Engineer: What surface does this 76-residue minibinder cover on its target, GTP cyclohydrolase III from a Thermoprotei archaeon?

The target is: MPRITVIELYRYRYWTEKLGFDREWIIQSSQADLYSTLQKLFSKNDGLLIPLRYDYYLGLSNTISKRKHEEIFTAISTSTPVQVRMVSIAHEYPSTAQLLATYYLATSTKNFIYIEGKEDPTVVLHIDIDNITRLTYETSIYETYTLTMKFFTEVANIAYRYGGLAGYLGGDNIIAILPLNSYKKFIDSLPDYVKIGIGISYKPRKAMELATKALDEIRRERKKRFIEYRDVSSIQE

The starting binder is: MSESEEYELFLAVLLMIAMAETAPGINEYEREIYDQLTPEEKEELKKIARKVMSGKEEEITDEEEELLDRLAERFQ

Structure prediction before any mutation:
Amino acid sequence: MPRITVIELYRYRYWTEKLGFDREWIIQSSQADLYSTLQKLFSKNDGLLIPLRYDYYLGLSNTISKRKHEEIFTAISTSTPVQVRMVSIAHEYPSTAQLLATYYLATSTKNFIYIEGKEDPTVVLHIDIDNITRLTYETSIYETYTLTMKFFTEVANIAYRYGGLAGYLGGDNIIAILPLNSYKKFIDSLPDYVKIGIGISYKPRKAMELATKALDEIRRERKKRFIEYRDVSSIQE
Amino acid sequence: MSESEEYELFLAVLLMIAMAETAPGINEYEREIYDQLTPEEKEELKKIARKVMSGKEEEITDEEEELLDRLAERFQ
Repeated sequence: MPRITVIELYRYRYWTEKLGFDREWIIQSSQADLYSTLQKLFSKNDGLLIPLRYDYYLGLSNTISKRKHEEIFTAISTSTPVQVRMVSIAHEYPSTAQLLATYYLATSTKNFIYIEGKEDPTVVLHIDIDNITRLTYETSIYETYTLTMKFFTEVANIAYRYGGLAGYLGGDNIIAILPLNSYKKFIDSLPDYVKIGIGISYKPRKAMELATKALDEIRRERKKRFIEYRDVSSIQE
Repeated sequence: MSESEEYELFLAVLLMIAMAETAPGINEYEREIYDQLTPEEKEELKKIARKVMSGKEEEITDEEEELLDRLAERFQ
């Protein structure tokens, strides 16, 4: 099962309102620093962080132990001006793990929740829109930005219906986390003009690396719509 | 994980599905139980979910408790 870890900055809006009316540049700067810190903490532990909102972060955290989650929780808590809450849940569907995390954040008084579960290989997709760079110079920077946001929203909704989640990482790149039993159906529902690198590993960071390798190969060959790589040695150990 | 913890997770999924604007992918067992509910039972679950998610569990009615009891009996 994929393990999803949700991080909440509890009552973040109340804290930001205290910064005064000139707060937006302060929020943007502090969020960039926080995102850098969180991504490094997850990556050091073979995880994959997806920025969701300024008050919520989502990580694919297979192979990160409960003890390592507690260490990450403590490190984040010393790096933020607000109380941190963390919920880590393994479920067959990443979308349902996110639902359960939302439920526990609303209903529990605990700041740290780690629910034990069987952890299976993760499926990470690196999704690219063909020709976005060319479109930038055929239209404009802003117009292609709006097209990219529209496409991201469509991909994110499709991923959710197949039990997955998607993240926007900037530029023309989308990451998706899909269940092992549905990722092929997700791919079949995407437009033919998208290129998809697929990585499968027990370790989310490795799955992302394999997905990137696959996507780079597609860009060179231009004959295939998708390529899949697996970390077979990590499965056998 | 105990059966009581497994039921708590199962119930939480049903509550959150009943509230969802876009139906997510769920496992076959969760889908089977949810799809057996009548439209009226789904609306009741949605009302229960709203109360629980807003800290108003004390407002759950006897009729709503009867639905929760039926779901607990189906869970095995």

Analyst: Mostly a helical face with exposed leucines and tyrosines, running from target T96 to A106, along with H91, I115 and Y160. The binder's first helix lies against it, helped by the following loop and the other two helices. Every structure and binding outcome here is computed rather than measured.

Engineer: Is the first step, I to L at binder position 33, expected to increase affinity?

Analyst: No change is expected. Neither side chain keeps a steady contact with the target from this spot in the second helix, and the two are chemically alike. Binder L9 loses its contact with target L100, at no apparent cost. The starting sequence remains the working design.

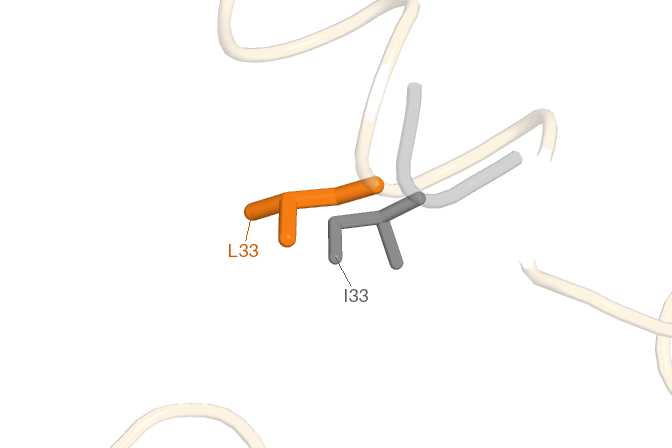
I to L at position 33, old side chain gray and new orange, with no target residue (blue in close-ups) near enough to draw. Only one of the repeated predictions is pictured each time, with dashes for its possible hydrogen bonds; some don't hold up in repeat predictions, and the text doesn't count them.

Engineer: Tell me whether this set affects binding: A to F at position 12, V to L at 13, P to L at 24 and G to W at 25.

Analyst: It seems to: predicted binding weakens sharply, and the set is dropped. In the working design, binder A12 rests against target Y103, V13 against T96 and L100, and P24 against L99 and Y160, while the G25 backbone hydrogen-bonds to T96. The variant has no reliable placement. Every replacement is larger, so crowding is plausible, but no single mutation can be blamed.

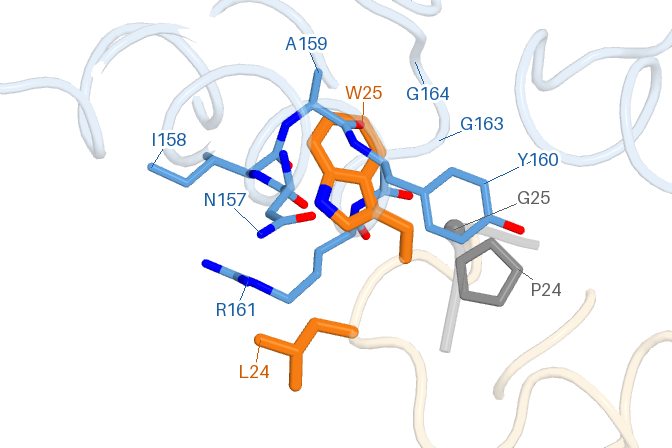
G to W at position 25 and P to L at 24, laid onto the earlier pose near target N157, Y160 and R161.

Engineer: Say whether E to L at position 30 hurts or helps.

Analyst: It is predicted to hurt badly, so glutamate stays. Binder E30, in the second helix, hydrogen-bonds to target H91. A leucine side chain cannot make that bond, which may be why the variant finds no convincing position on the target.

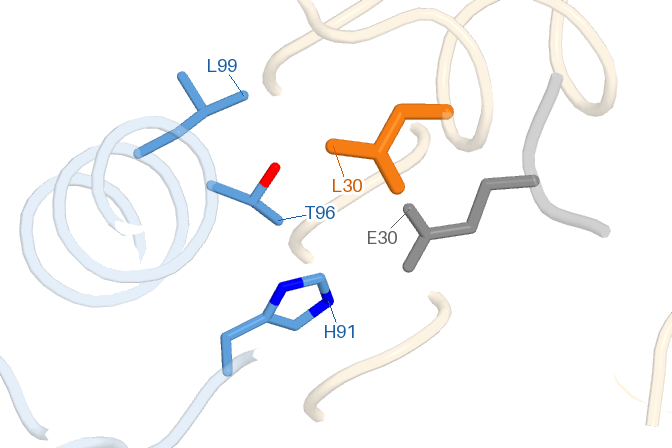
E to L at position 30, with target H91, T96 and L99.

Engineer: Assume G to Y at position 25 is introduced. Is binding predicted to drop?

Analyst: No, it's predicted to rise, and this becomes the working design. The loop residue's backbone hydrogen bond moves from target T96 to Y160, and the binder shifts. Binder N27 now hydrogen-bonds to target S95 and T96 and leans on Y160. In exchange, binder V13 leaves target T96, T22 leaves Y160 and P24 leaves L99. The benefit may come from reseating the loop as much as from the ring itself.

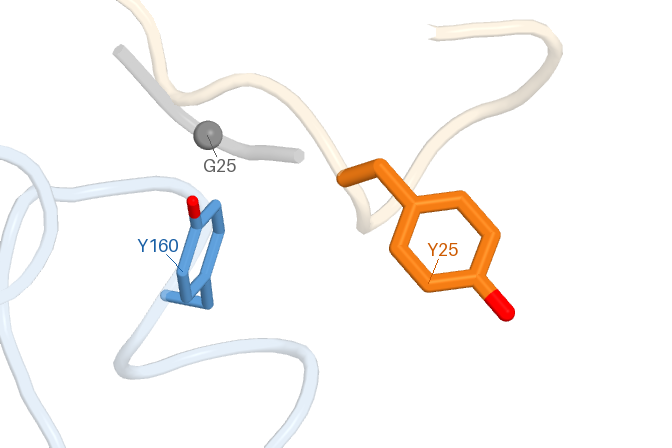
G to Y at position 25 beside target Y160, with the old binder laid onto the new pose.

Engineer: Were the binder to carry E to I at position 5, how would it fare?

Analyst: Likely on par with the working design, which stays as it is. Binder E5, in the first helix, has no steady partner on the target, whereas isoleucine reaches target I115. The hydrophobic pairing makes chemical sense but brings no clear gain alone.

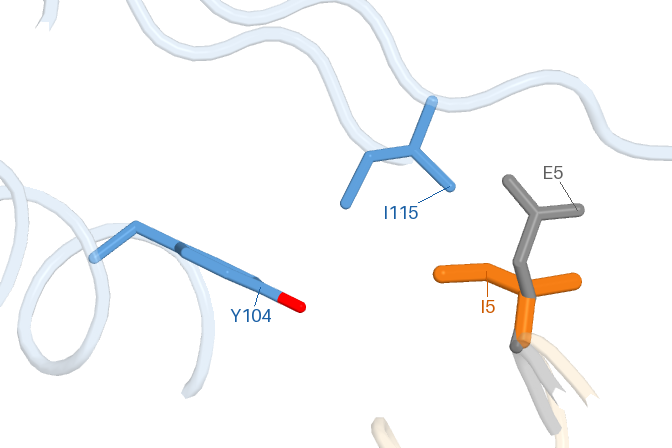
E to I at position 5, with target Y104 and I115.

Engineer: Does Y to V at position 29 leave binding unchanged?

Analyst: No, predicted binding falls steeply, so tyrosine is retained. Binder Y29, in the second helix, lies against the target's loop residues H91 and Y93. With valine, the binding arrangement becomes uncertain. A short, branched side chain probably cannot replace the broad surface that tyrosine offers those rings.

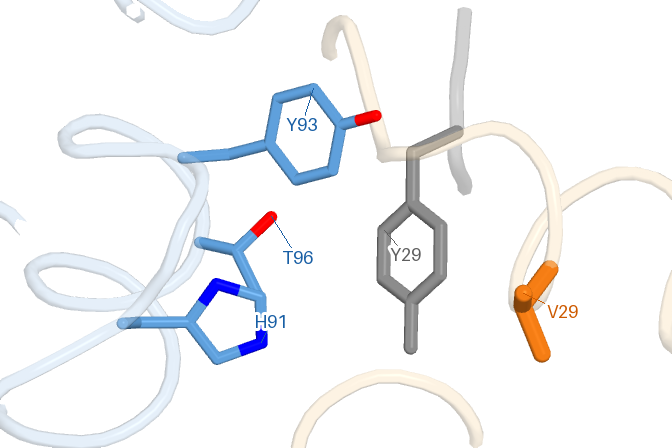
Y to V at position 29, laid onto the earlier pose with target H91, Y93 and T96.

Engineer: Is A to S at position 23 expected to increase affinity?

Analyst: Yes, an increase is expected, and S23 joins the working design. Neither residue touches the target steadily, so the contacts don't explain it. Serine might favor a useful shape of the binder's loop, but that is a guess.

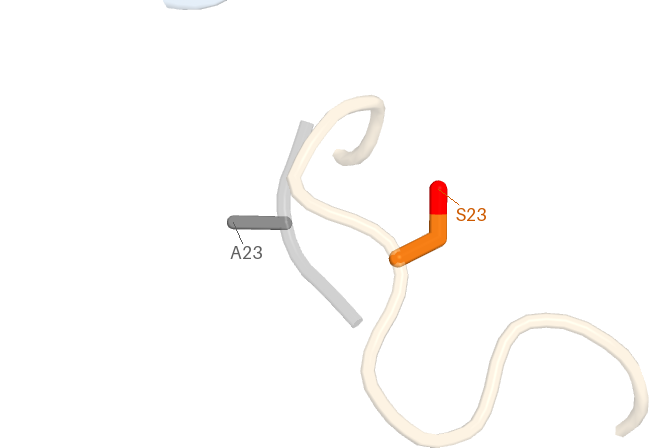
A to S at position 23, with the old binder laid onto the new pose and no target residue near enough to draw.

Engineer: Tell me whether binding responds to E to I at position 5, L to I at 11, V to T at 13 and M to F at 53 together.

Analyst: It seems to: predicted binding improves, and all four are carried forward. In the third helix, binder M53 touches only target A106 at this stage, while F53 spreads over Y103, A106 and T107. Binder I5 again meets target I115, and position 11 has no steady contact either way. Binder V13 rests on target L100, whereas T13 only grazes T96 and L100. An aromatic ring beside Y103 is an attractive explanation, especially as I5 alone made little difference earlier, but this step doesn't isolate it.

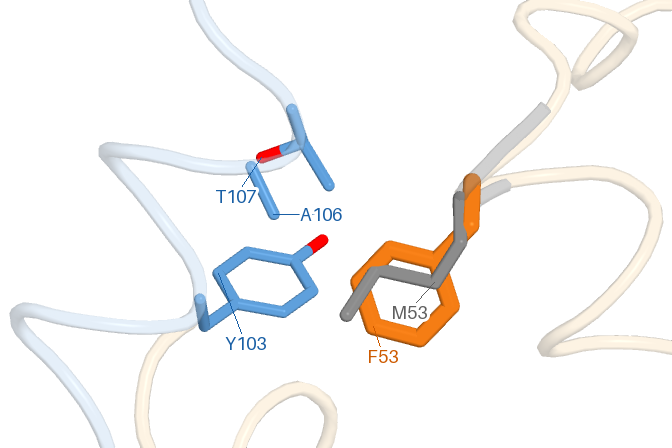
M to F at position 53, with target Y103, A106 and T107.

Engineer: Say whether N to D at position 27 hurts or helps.

Analyst: It hurts greatly in the prediction and is not kept. Binder N27 hydrogen-bonds to target S95 and T96 and nestles against Y160, R161 and G163. The aspartate variant cannot be placed with confidence. Since the size is nearly the same, the likely trouble is losing the amide's hydrogen-bond donor or putting a negative charge in a snug site.

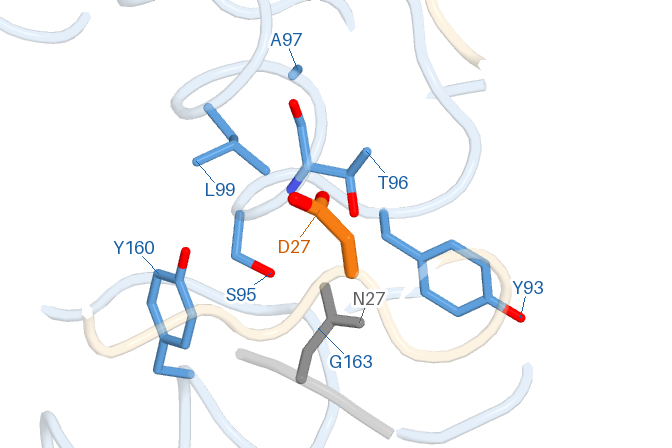
N to D at position 27, laid onto the earlier pose near target S95, T96, Y160 and G163.

Engineer: Assume E to R at position 8, N to E at 27, E to N at 28 and V to F at 52. Is binding predicted to drop?

Analyst: Yes, it's predicted to drop a long way, and the working design stands. Besides disturbing N27, the set puts at risk binder E8's hydrogen bond to target Y104 and V52's contact with Y103 and T107. It also replaces binder E28, which makes a backbone-to-backbone hydrogen bond with target R161 and lies against R161 and Y162. No dependable complex emerges. Another acid at 27 is a reasonable suspect, though any of the mutations could contribute.

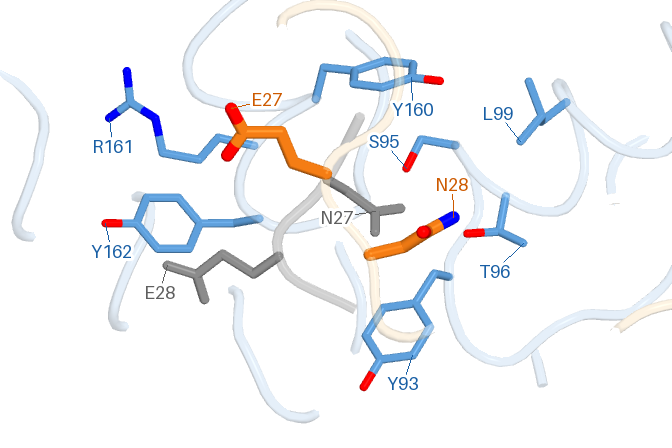
N to E at position 27 and E to N at 28, laid onto the earlier pose near target S95, T96, R161 and Y162.

Engineer: How would the binder fare with A to Q at position 12, I to V at 26, E to H at 30 and V to W at 52?

Analyst: Likely far worse than the working design, so none is adopted. Before the mutations, binder A12 and V52 both touch target Y103, I26 brushes Y160, and E30 hydrogen-bonds to T96, its partner by this stage. Afterward, the binder's placement is unclear. Crowding around Y103 or loss of the glutamate's bond could be responsible, but the effects can't be separated.

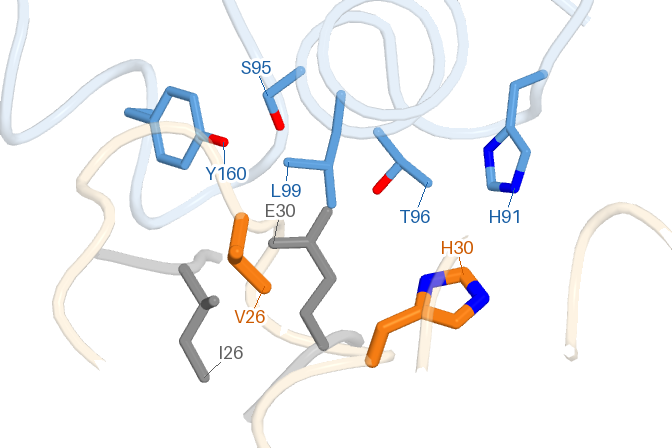
E to H at position 30 and I to V at 26, laid onto the earlier pose near target H91, T96 and Y160.

Engineer: Does the reversal, Y to G at position 25, leave binding unchanged?

Analyst: No, computed binding goes down, and tyrosine stays. Binder Y25 now hydrogen-bonds to target N157 and lies against Y160. Glycine loses the bond and only skims Y160, and binder E28 stops packing against target R161. This suggests that the tyrosine side chain itself contributes.

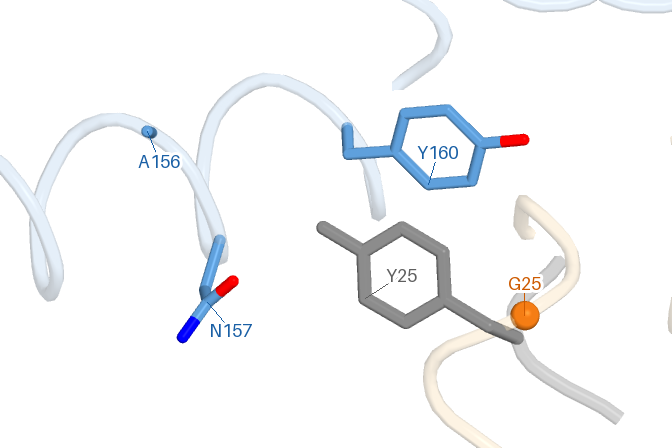
Y to G at position 25, with target A156, N157 and Y160.

Engineer: Is V to L at position 52 expected to increase affinity?

Analyst: No, a decrease is expected, so valine remains. Binder V52 fits against target Y103 and T107, while leucine, although larger, makes only glancing contact with them. Both are hydrophobic, so valine's compact shape is probably what suits this spot.

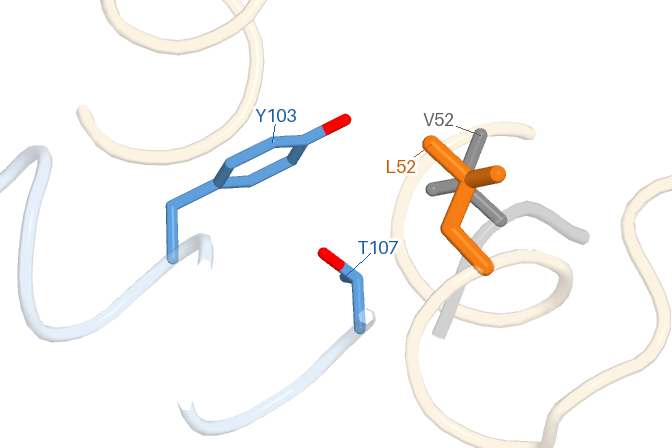
V to L at position 52, with target Y103 and T107.

Engineer: Tell me whether E to M at position 6 affects binding.

Analyst: It seems to: modelled binding weakens, and the mutation is set aside. Neither residue at this first-helix position holds a contact with the target, and binder Y25 even gains a backbone hydrogen bond to target Y160. The contacts don't account for the decline.

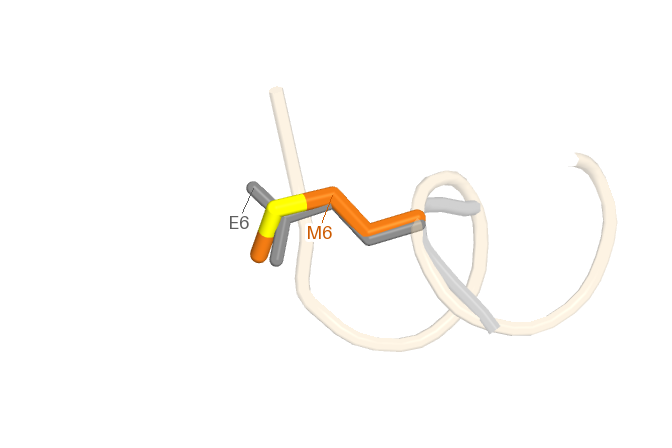
E to M at position 6, with no target residue near enough to draw.

Engineer: Say whether I to M at position 26 hurts or helps.

Analyst: Neither, by prediction, so the working design keeps isoleucine. Binder I26 brushes target Y160 from the loop, and methionine touches Y160 and R161 just as lightly. Binder Y29 gains contact with target T96, and E30 with L99, without a clear benefit.

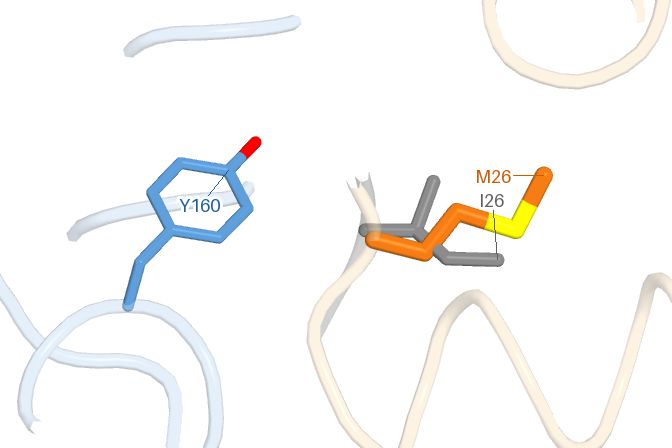
I to M at position 26, with target Y160.

Engineer: Assume I to W at position 17 is introduced. Is binding predicted to drop?

Analyst: No, it's predicted to stay level, and the mutation isn't taken up. Both side chains only just reach target L99 from the first helix, so the large ring appears to add little. Binder Y29 trades target H91 for Y162 and S182, binder Y25 gains a backbone hydrogen bond to Y160, and binder L9 loses I115. Those shifts may offset one another.

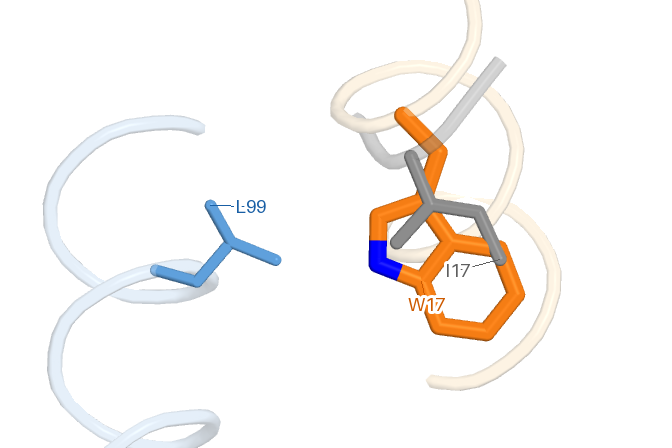
I to W at position 17, with target L99.

Engineer: Which design comes out best overall?

Analyst: The one carrying G to Y at position 25, A to S at 23, E to I at 5, L to I at 11, V to T at 13 and M to F at 53. It is predicted to bind far better than the start, with a confidently modelled interface.

Its sequence is: MSESIEYELFIATLLMIAMAETSPYINEYEREIYDQLTPEEKEELKKIARKVFSGKEEEITDEEEELLDRLAERFQ

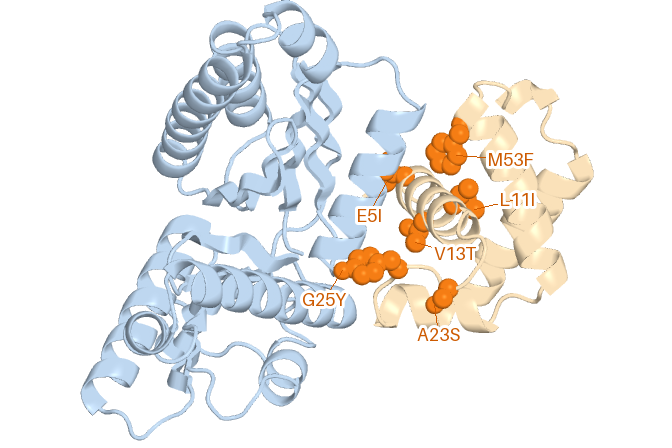
The whole final complex, target pale blue and binder pale orange, with side chains that differ from the start as orange spheres.

Engineer: What does this target want from a binder?

Analyst: The predictions favor a well-fitted hydrophobic surface over the target's L99 to T107 stretch and nearby I115. Binder I5, L9, the small A12 and M16 supply it from the first helix, with E8 hydrogen-bonding to target Y104. The third helix adds a compact V52 and an aromatic F53, though the evidence for F53 comes only from a group of mutations.

They also favor specific polar and aromatic contacts from the loop and second helix: binder Y25 against target N157 and Y160, a neutral amide at 27 for S95 and T96, the backbone of 28 paired with R161, a ring at 29 for H91 and Y93, and a hydrogen-bonding glutamate at 30. Serine at 23 and glutamate at 6 are preferred for reasons the contacts don't reveal, while positions 17, 26 and 33 tolerate the single replacements tried.

The predictions argue against aspartate at 27, valine at 29 and leucine at 30 most strongly, as well as enlarging several interface residues at once, and less strongly against glycine at 25 and leucine at 52.